Q: The target is a bacterial phage-related protein: MKREVWHMIILSIQEYDGLSEFELFLNKVSGKLAASICKKFHAYTELNDIYSCNSLKILKPKIWGYKGTIYKLRVDCGKESARVLFVKMANDNIVLLHGFVKKTRKTPSKDAKIAMANLERLKNNVEVTELPLTKYSF

The starting binder is a nanobody: EVQLVESGGGLVQPGRSLTLSCAASGFTGRLPPSGWYRQAPGKQRELVAAISLGGTNYADSVKGRFTISRDNAKNSIYLQMNSLRPEDTALYYCAALKNAFGDNYWGQGTQVTVSS

Predicted complex (target, then binder):
Amino acid sequence: MKREVWHMIILSIQEYDGLSEFELFLNKVSGKLAASICKKFHAYTELNDIYSCNSLKILKPKIWGYKGTIYKLRVDCGKESARVLFVKMANDNIVLLHGFVKKTRKTPSKDAKIAMANLERLKNNVEVTELPLTKYSF
Amino acid sequence: EVQLVESGGGLVQPGRSLTLSCAASGFTGRLPPSGWYRQAPGKQRELVAAISLGGTNYADSVKGRFTISRDNAKNSIYLQMNSLRPEDTALYYCAALKNAFGDNYWGQGTQVTVSS
């Protein structure tokens, strides 16, 4: 029996001093919203099923002009709503590309461009770091 | 440049203990998901223990006897091996997640031999 150690891990792109861009985003939103986001990804690591979430959509490649599949997860918490843009790797790891607080129904061009740029960095083996999901607990 | 350097291996009698250490360098920020693998002669490399921010995981053959830990301030990963058995004899490798694709950095290995 073979075991895969590095599967169903929630990763983000490493920035300076060990913090990721996504951690900086989590530090800027309300504590309840950050906890709700991390709870969604924690559930994935336990259940291996983020695709059953009704809040999951795809940033359409044809509209945005990129190759691949960027998922967009909606996370609601009271009056606040965030979108989390991420990719799923072949080993079932998730790499969080970008997060933003939603103000309109459409994905803003700025946020889509950030996620697509981060996807290209990931394809070029940018350093990743594990997201500390429990740091943002209830 | 990332490097992983194991130490602490040796020859011990059954029932004794050893602590393996892995000194990691070249990482920015916190250590990535890390682990210990072993390879006995004629066998495939197998996972022994893993540690990440989500917790620890162990091979069934070592549960209750081995404990993985890490010290981010020292950039070190440890394997405490208690109640050693002859079947624990192997070359032990430190590993750390290299990229999102699941590739690892590997150390050179440290030999553990359990023999009476």
């Amino acid at each position: 029996m073979k075991r895969e150690v590095w599967h169903m891990i929630i990763l983000s792109i490493q920035e300076y001093d060990g913090l990721s861009e996504f951690e900086l985003f989590l530090n800027k939103v309300s504590g309840k919203l950050a906890a709700s986001i991390c709870k969604k990804f924690h559930a994935y690591t336990e259940l291996n099923d983020i695709y059953s979430c009704n809040s999951l959509k795809i940033l359409k490649p044809k509209i945005w002009g990129y190759k691949g599949t960027i998922y967009k997860l909606r996370v609601d918490c009271g009056k606040e709503s965030a979108r989390v843009l991420f990719v799923k790797m072949a080993n079932d790891n998730i790499v969080l590309l970008h997060g933003f607080v939603k103000k309109t129904r459409k994905t803003p061009s700025k946020d889509a461009k950030i996620a697509m740029a981060n996807l290209e960095r990931l394809k070029n083996n940018v350093e990743v770091t594990e997201l500390p999901l429990t740091k943002y607990s209830f | 440049e990332v490097q992983l350097v194991e130490s602490g291996g040796g020859l011990v009698q059954p029932g004794r203990s050893l602590t393996l250490s892995c000194a990691a360098s070249g990482f920015t920020g916190r250590l990535p998901p890390s682990g210990w693998y072993r390879q006995a002669p004629g066998k495939q490399r197998e996972l022994v223990a893993a540690i990440s921010l989500g917790g620890t995981n162990y091979a069934d053959s070592v549960k209750g006897r081995f404990t993985i830990s890490r010290d981010n301030a020292k950039n070190s990963i440890y394997l405490q091996m208690n109640s050693l058995r002859p079947e624990d004899t192997a070359l032990y490798y430190c590993a750390a997640l290299k990229n999102a694709f699941g590739d690892n950095y590997w150390g050179q290995g440290t030999q553990v031999t359990v023999s009476s």

How does it sit?

A: Numbering each chain sequentially, the binder's Pro33 in CDR1 and Leu97 in CDR3 both rest on target Trp6. Its Arg30 forms a salt bridge with target Glu23, Leu53 in CDR2 lies against target Glu130 and Pro132, and Phe101 covers target Met89. These structures and all the effects described come from prediction, not measurement.

Q: Does swapping the binder's Leu97 to Glu reduce affinity?

A: Yes, predicted affinity drops sharply. Leu97 nestles against target Trp6 and Leu11, whereas the mutant cannot be placed reliably. Burying a charge in that hydrophobic patch is probably costly.

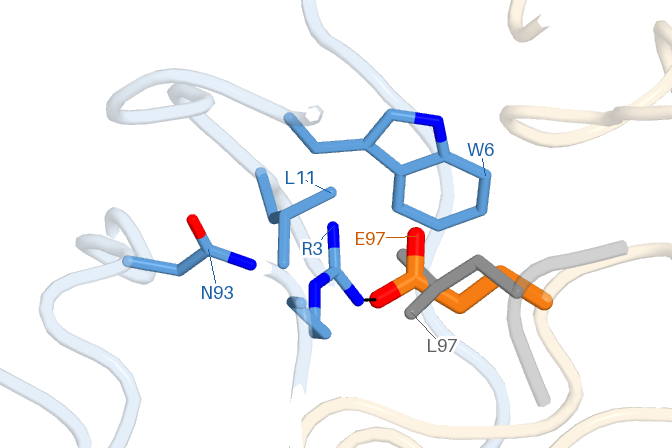
Leu97 to Glu, with the old side chain gray, the new one orange, and target residues including Trp6 and Leu11 blue. Each close-up shows one of several predicted models, with close polar atoms joined by dashes; the discussion ignores those that don't recur across predictions.

Q: How does affinity change with Asn99 to Ser plus Phe101 to Tyr?

A: Predicted affinity holds about steady, so the starting design remains the parent. Either residue at 99 only grazes the target, and Tyr101 still covers target Met89, though a backbone hydrogen bond to target Asn91 goes.

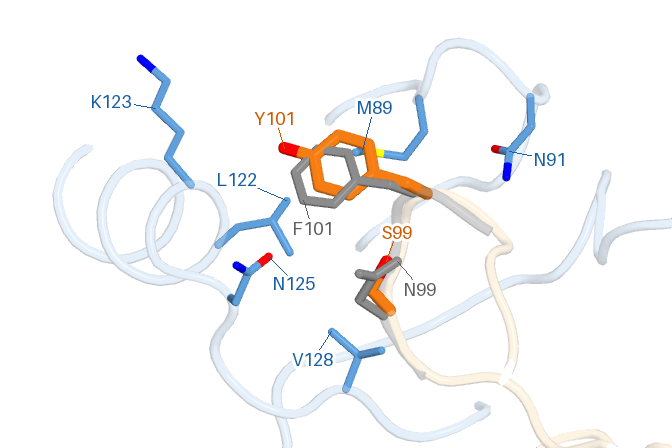
Asn99 to Ser and Phe101 to Tyr, near target Met89, Asn91 and Val128.

Q: What is the net effect of Phe101 to Tyr alone?

A: Essentially none is predicted. The residue trades its hydrogen bond with target Asn91 for one to the backbone of target Leu122. Either aromatic ring seems to suit target Met89.

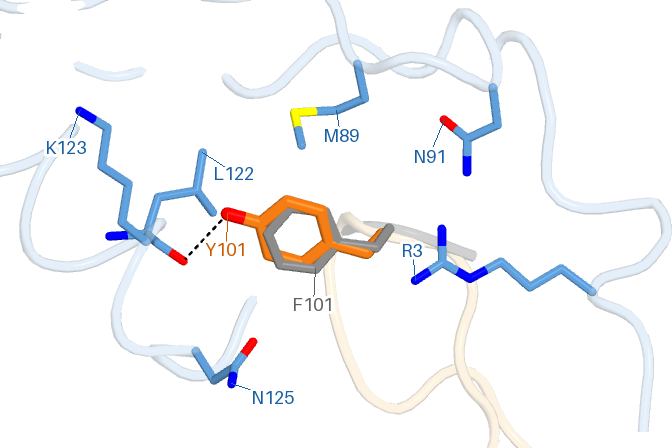
Phe101 to Tyr, beside target Met89, Asn91 and Leu122.

Q: Where does the mutant with Arg30 to Leu and Ser34 to Asp stand?

A: Behind the parent in predicted binding, with no dependable pose. Leucine cannot reproduce Arg30's salt bridge or its hydrogen bonds to target Thr129 and Glu130, while aspartate puts a charge where Ser34 brushes target Trp6. Either could be responsible.

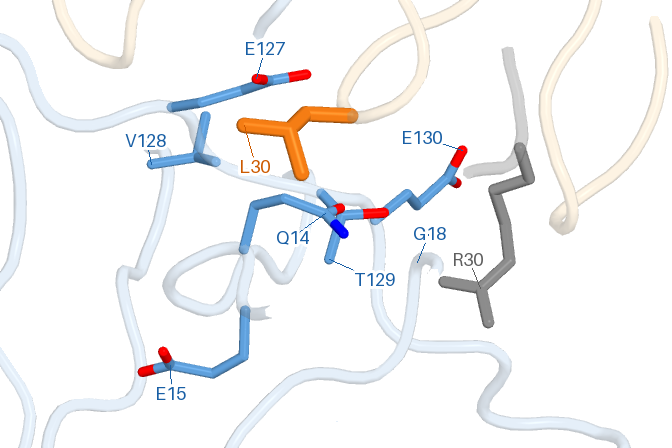
Arg30 to Leu, laid onto the parent's pose near target Glu127, Thr129 and Glu130.

Q: Would Ser34 to Thr with Leu97 to Ala help or hurt?

A: It is predicted to hurt badly, leaving no convincing placement. Alanine is probably too short to cover target Trp6 and Leu11 as Leu97 does, although Thr34 may contribute.

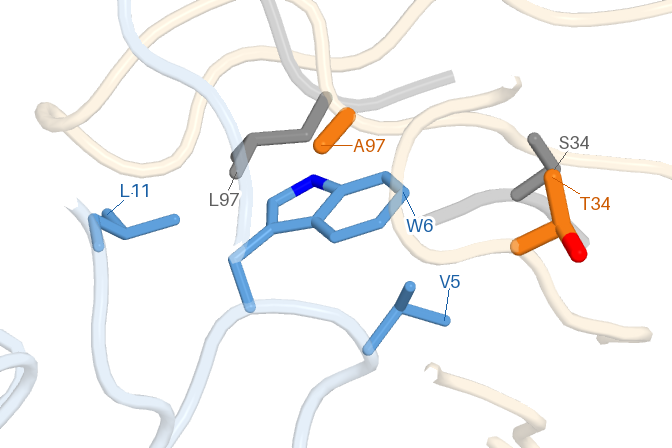
Ser34 to Thr and Leu97 to Ala, around target Val5, Trp6 and Leu11.

Q: Do Leu53 to Tyr and Gly54 to Tyr reduce affinity?

A: No, predicted affinity stays about the same, and neither is kept. Tyr53 preserves leucine's contacts. Where glycine hardly reaches the target, Tyr54 spreads over target Ile9, Ile10, Thr45 and Leu133 and hydrogen-bonds to the target's backbone. The contacts don't explain why this brings no gain.

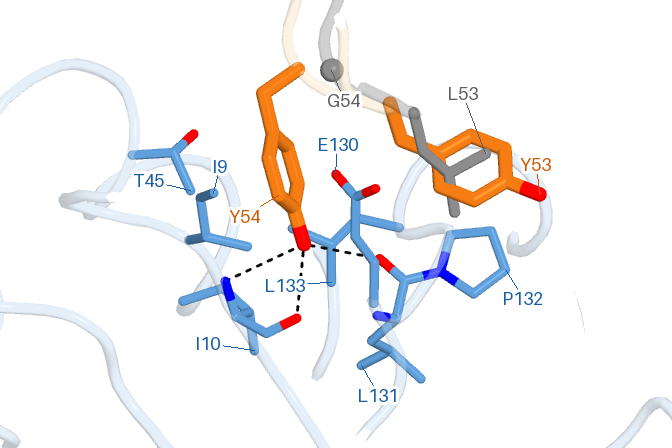
Leu53 to Tyr and Gly54 to Tyr, among target Ile9, Thr45, Glu130 and Pro132.

Q: Describe the change from Leu53 to Asn with Asn57 to Asp.

A: Predicted affinity falls. Asn53 holds on to target Glu130 and adds a hydrogen bond to target Leu131's backbone, but leaves target Pro132. Losing that nonpolar contact may matter, as may the new charge on Asp57, which skims target His7.

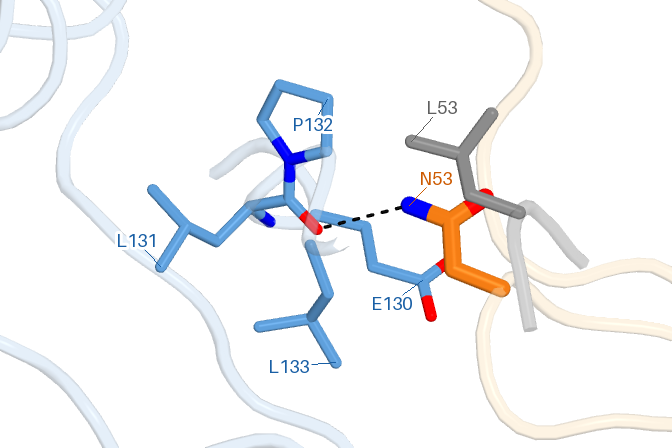
Leu53 to Asn, beside target Glu130, Leu131 and Pro132.

Q: What is the net effect of Leu97 to Val?

A: A large loss in predicted binding, with no settled pose. Valine is hydrophobic too, but shorter and branched nearer the backbone, suggesting that target Trp6 and Leu11 call for leucine's reach and shape.

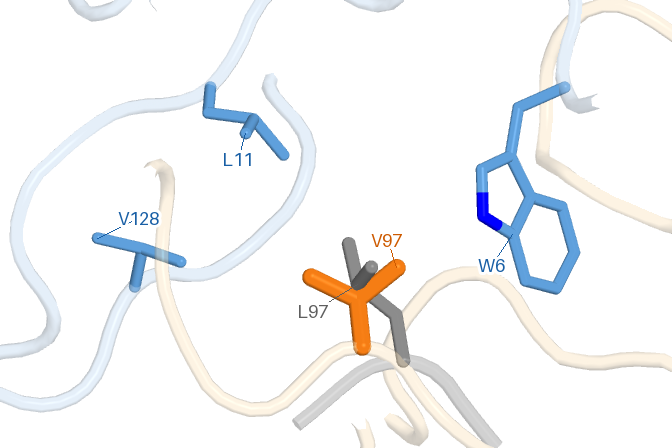
Leu97 to Val, near target Trp6, Leu11 and Val128.

Q: Where does Arg30 to Trp with Leu53 to Asn stand?

A: Far behind the parent in the predictions, and without a trustworthy pose. Tryptophan puts uncharged bulk in place of Arg30's polar links, while Asn53 removes a hydrophobic partner for target Pro132. Both may contribute.

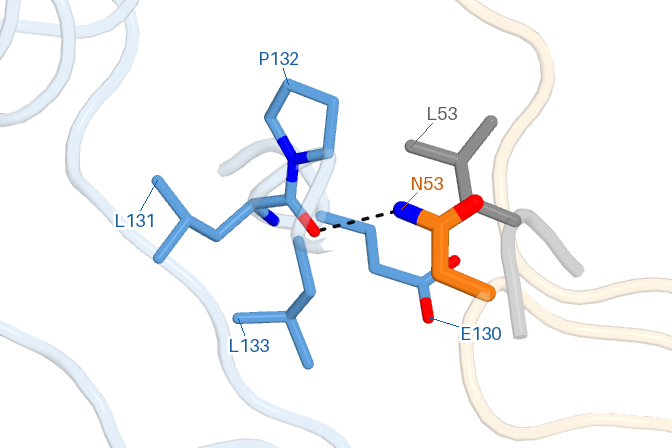
Leu53 to Asn, with target Glu130 through Leu133.

Q: Would Pro33 to Leu help or hurt?

A: It is expected to hurt. Proline fits against target Trp6, Ile9 and Glu130, while leucine merely brushes the last. New CDR3 contacts don't compensate. The compact ring probably suits this spot and may steady the loop.

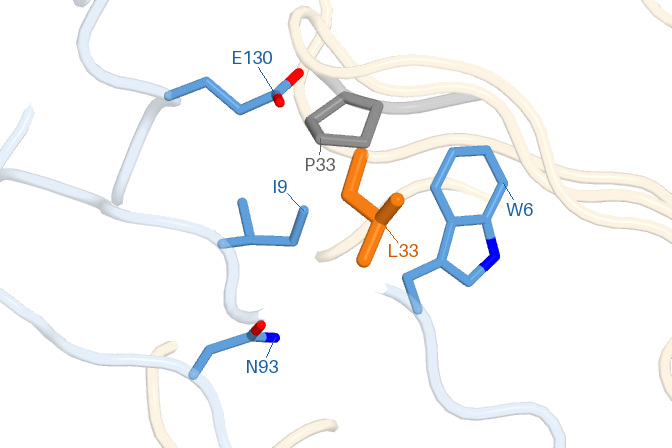
Pro33 to Leu, near target Trp6, Ile9 and Glu130.

Q: Do Phe27 to Arg and Gly54 to Arg reduce affinity?

A: No, they raise predicted affinity, and this mutant becomes the parent. Neither old residue engages the target much. Arg27 now forms a salt bridge with target Glu127 and a hydrogen bond with target Gln14, while Arg54 bonds to target Thr45's backbone. Long, positive hydrogen-bond donors plausibly suit these partners.

The pose also shifts: binder Lys98 pairs backbones with target Val128, and binder Thr28 releases target Glu127. Neither swap can be credited alone.

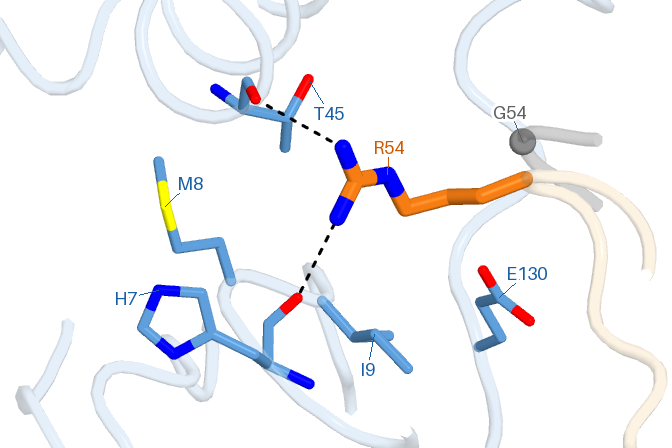
Gly54 to Arg, among target His7, Met8, Ile9 and Thr45.

Q: How does affinity change with Leu31 to Ile?

A: Predicted affinity is roughly unchanged, so the parent stays. Neither side chain makes lasting contact with the target, though binder Arg27 lets go of target Gln14.

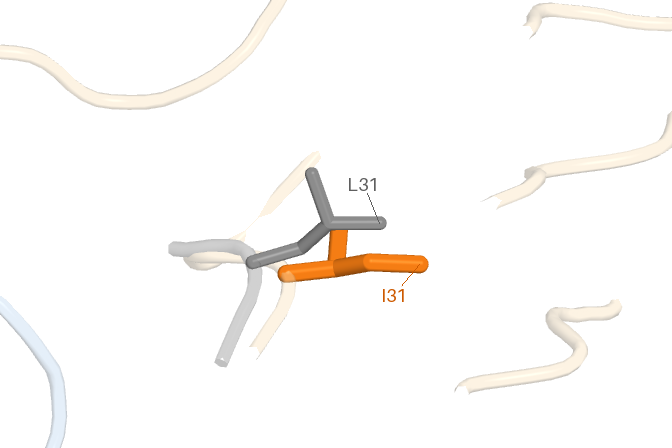
Leu31 to Ile, with no target residue close enough to draw.

Q: What is the net effect of Ser34 to Trp with Asn104 to Leu?

A: A gain in predicted binding, and both swaps carry forward. Both positions touch target Trp6 only lightly, before and after. More hydrophobic surroundings might suit that ring, but the contacts don't explain the gain: binder Arg27 and Arg30 lose hydrogen bonds, and Arg30 nears the like-charged target Lys135.

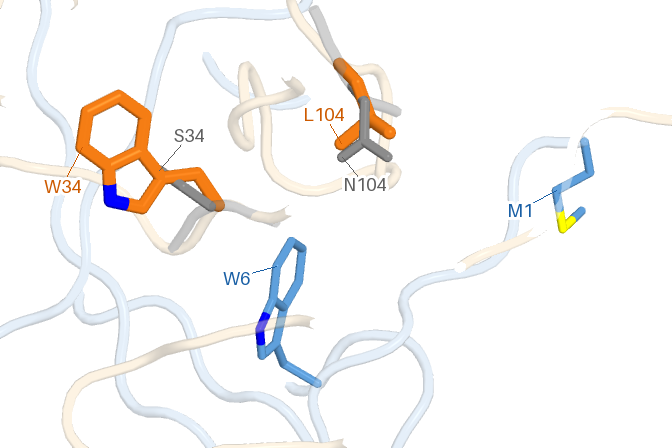
Ser34 to Trp and Asn104 to Leu, beside target Met1 and Trp6.

Q: Where does Arg27 to Tyr with Tyr105 to Thr stand?

A: Behind the new parent in predicted binding. Both old residues hold target Glu127, Arg27 by a salt bridge and Tyr105 by a hydrogen bond and packing. Tyr27 only grazes it, Thr105 makes no stable contact, and the pose shifts. Loosening the grip on this acid probably explains the loss.

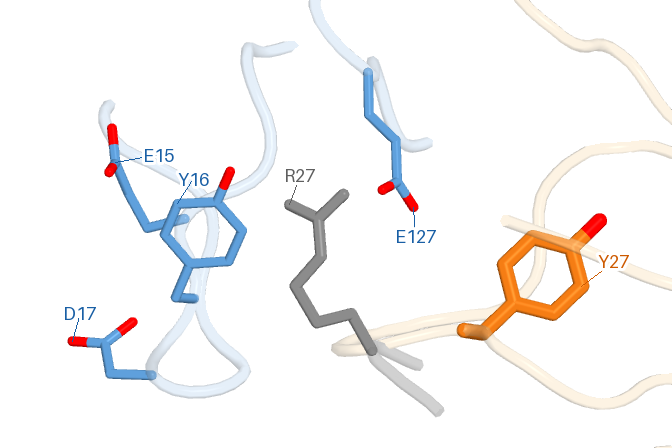
Arg27 to Tyr, near target Glu15, Asp17 and Glu127.

Q: Would Ser52 to Lys with Leu104 to Phe help or hurt?

A: Hurt, according to the prediction. Little Ser52 sits snugly against target Trp6, whereas Lys52 only skims it and its neighbors. Phe104 gains packing on that ring, so the long, charged lysine is a plausible cause, but the effects aren't separated.

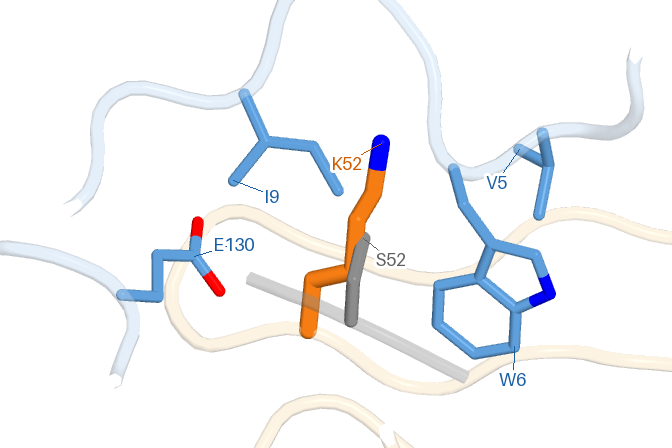
Ser52 to Lys, among target Val5, Trp6, Ile9 and Glu130.

Q: Do Pro33 to Leu and Arg54 to Tyr reduce affinity?

A: Yes, predicted affinity declines. Leu33 again gives up target Trp6. Tyr54 still lies on target Ile9 and Thr45 but finds different hydrogen-bond partners, and binder Arg27 loses its salt bridge to target Glu127. Since Leu33 alone hurts the starting design, tyrosine need not be at fault.

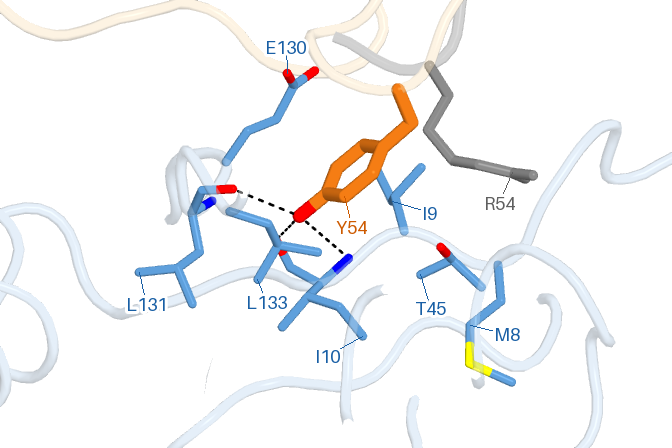
Arg54 to Tyr, among target Ile9, Ile10, Thr45 and Leu131.

Q: Describe the change from Leu31 to Ile on the current parent.

A: Predicted affinity rises, and the swap is kept. Where Leu31 just brushes target Thr129, Ile31 hydrogen-bonds through its backbone to target Thr129 and Glu130 and rests on target Pro132. Binder Arg30 leaves target Lys135 and forms a salt bridge with target Glu127. The same swap is neutral without Trp34 and Leu104, so isoleucine's branching may favor a loop shape that depends on that background.

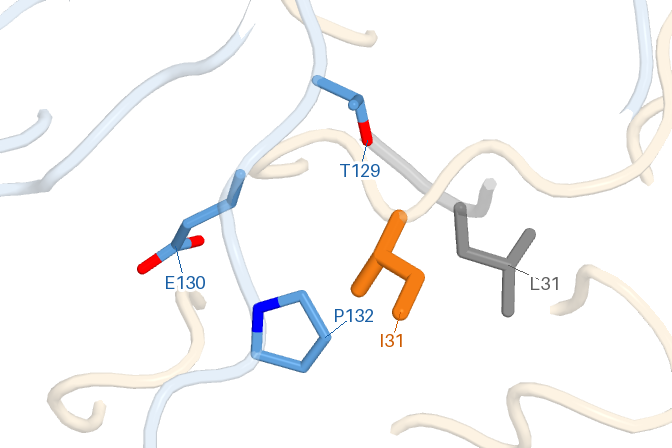
Leu31 to Ile, beside target Thr129, Glu130 and Pro132.

Q: Which design is best overall?

A: This last mutant, predicted to bind far better than the start: EVQLVESGGGLVQPGRSLTLSCAASGRTGRIPPWGWYRQAPGKQRELVAAISLRGTNYADSVKGRFTISRDNAKNSIYLQMNSLRPEDTALYYCAALKNAFGDLYWGQGTQVTVSS

It carries Phe27 to Arg, Leu31 to Ile, Ser34 to Trp, Gly54 to Arg and Asn104 to Leu, and its interface is modelled with confidence.

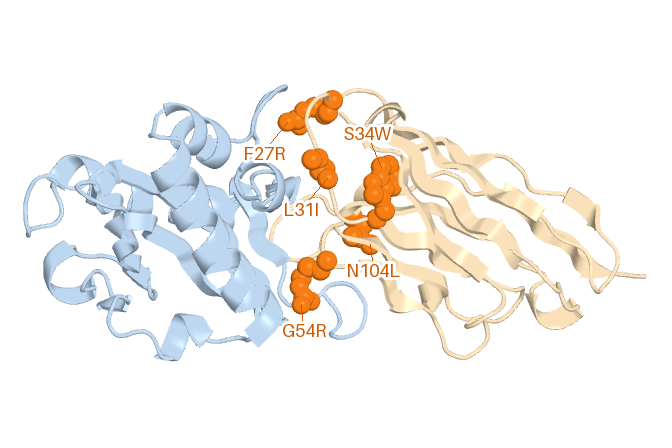
The final complex, with the target pale blue, the binder pale orange and the changed side chains as orange spheres.

Q: What does this target want from a binder?

A: The predictions favor a fitted hydrophobic surface around target Trp6, Ile9 and Leu11, built on binder Leu97 and Pro33, with Trp34 and Leu104 helping as a pair. Around target Gln14, Asp17 and Glu127, they favor positive charges and hydrogen-bond donors, supplied by binder Arg27, Arg30 and Tyr105. Binder Ile31 and Leu53 combine backbone bonds to target Glu130 with nonpolar packing against target Pro132. Binder Arg54 reaches the target's backbone, and either Phe or Tyr at 101 can cover target Met89.

They disfavor shortening or charging the binder's Leu97 and replacing its Pro33 with leucine. Paired swaps also argue, less directly, against uncharged residues at 27 or 30, lysine at 52, asparagine at 53 and losing Tyr105.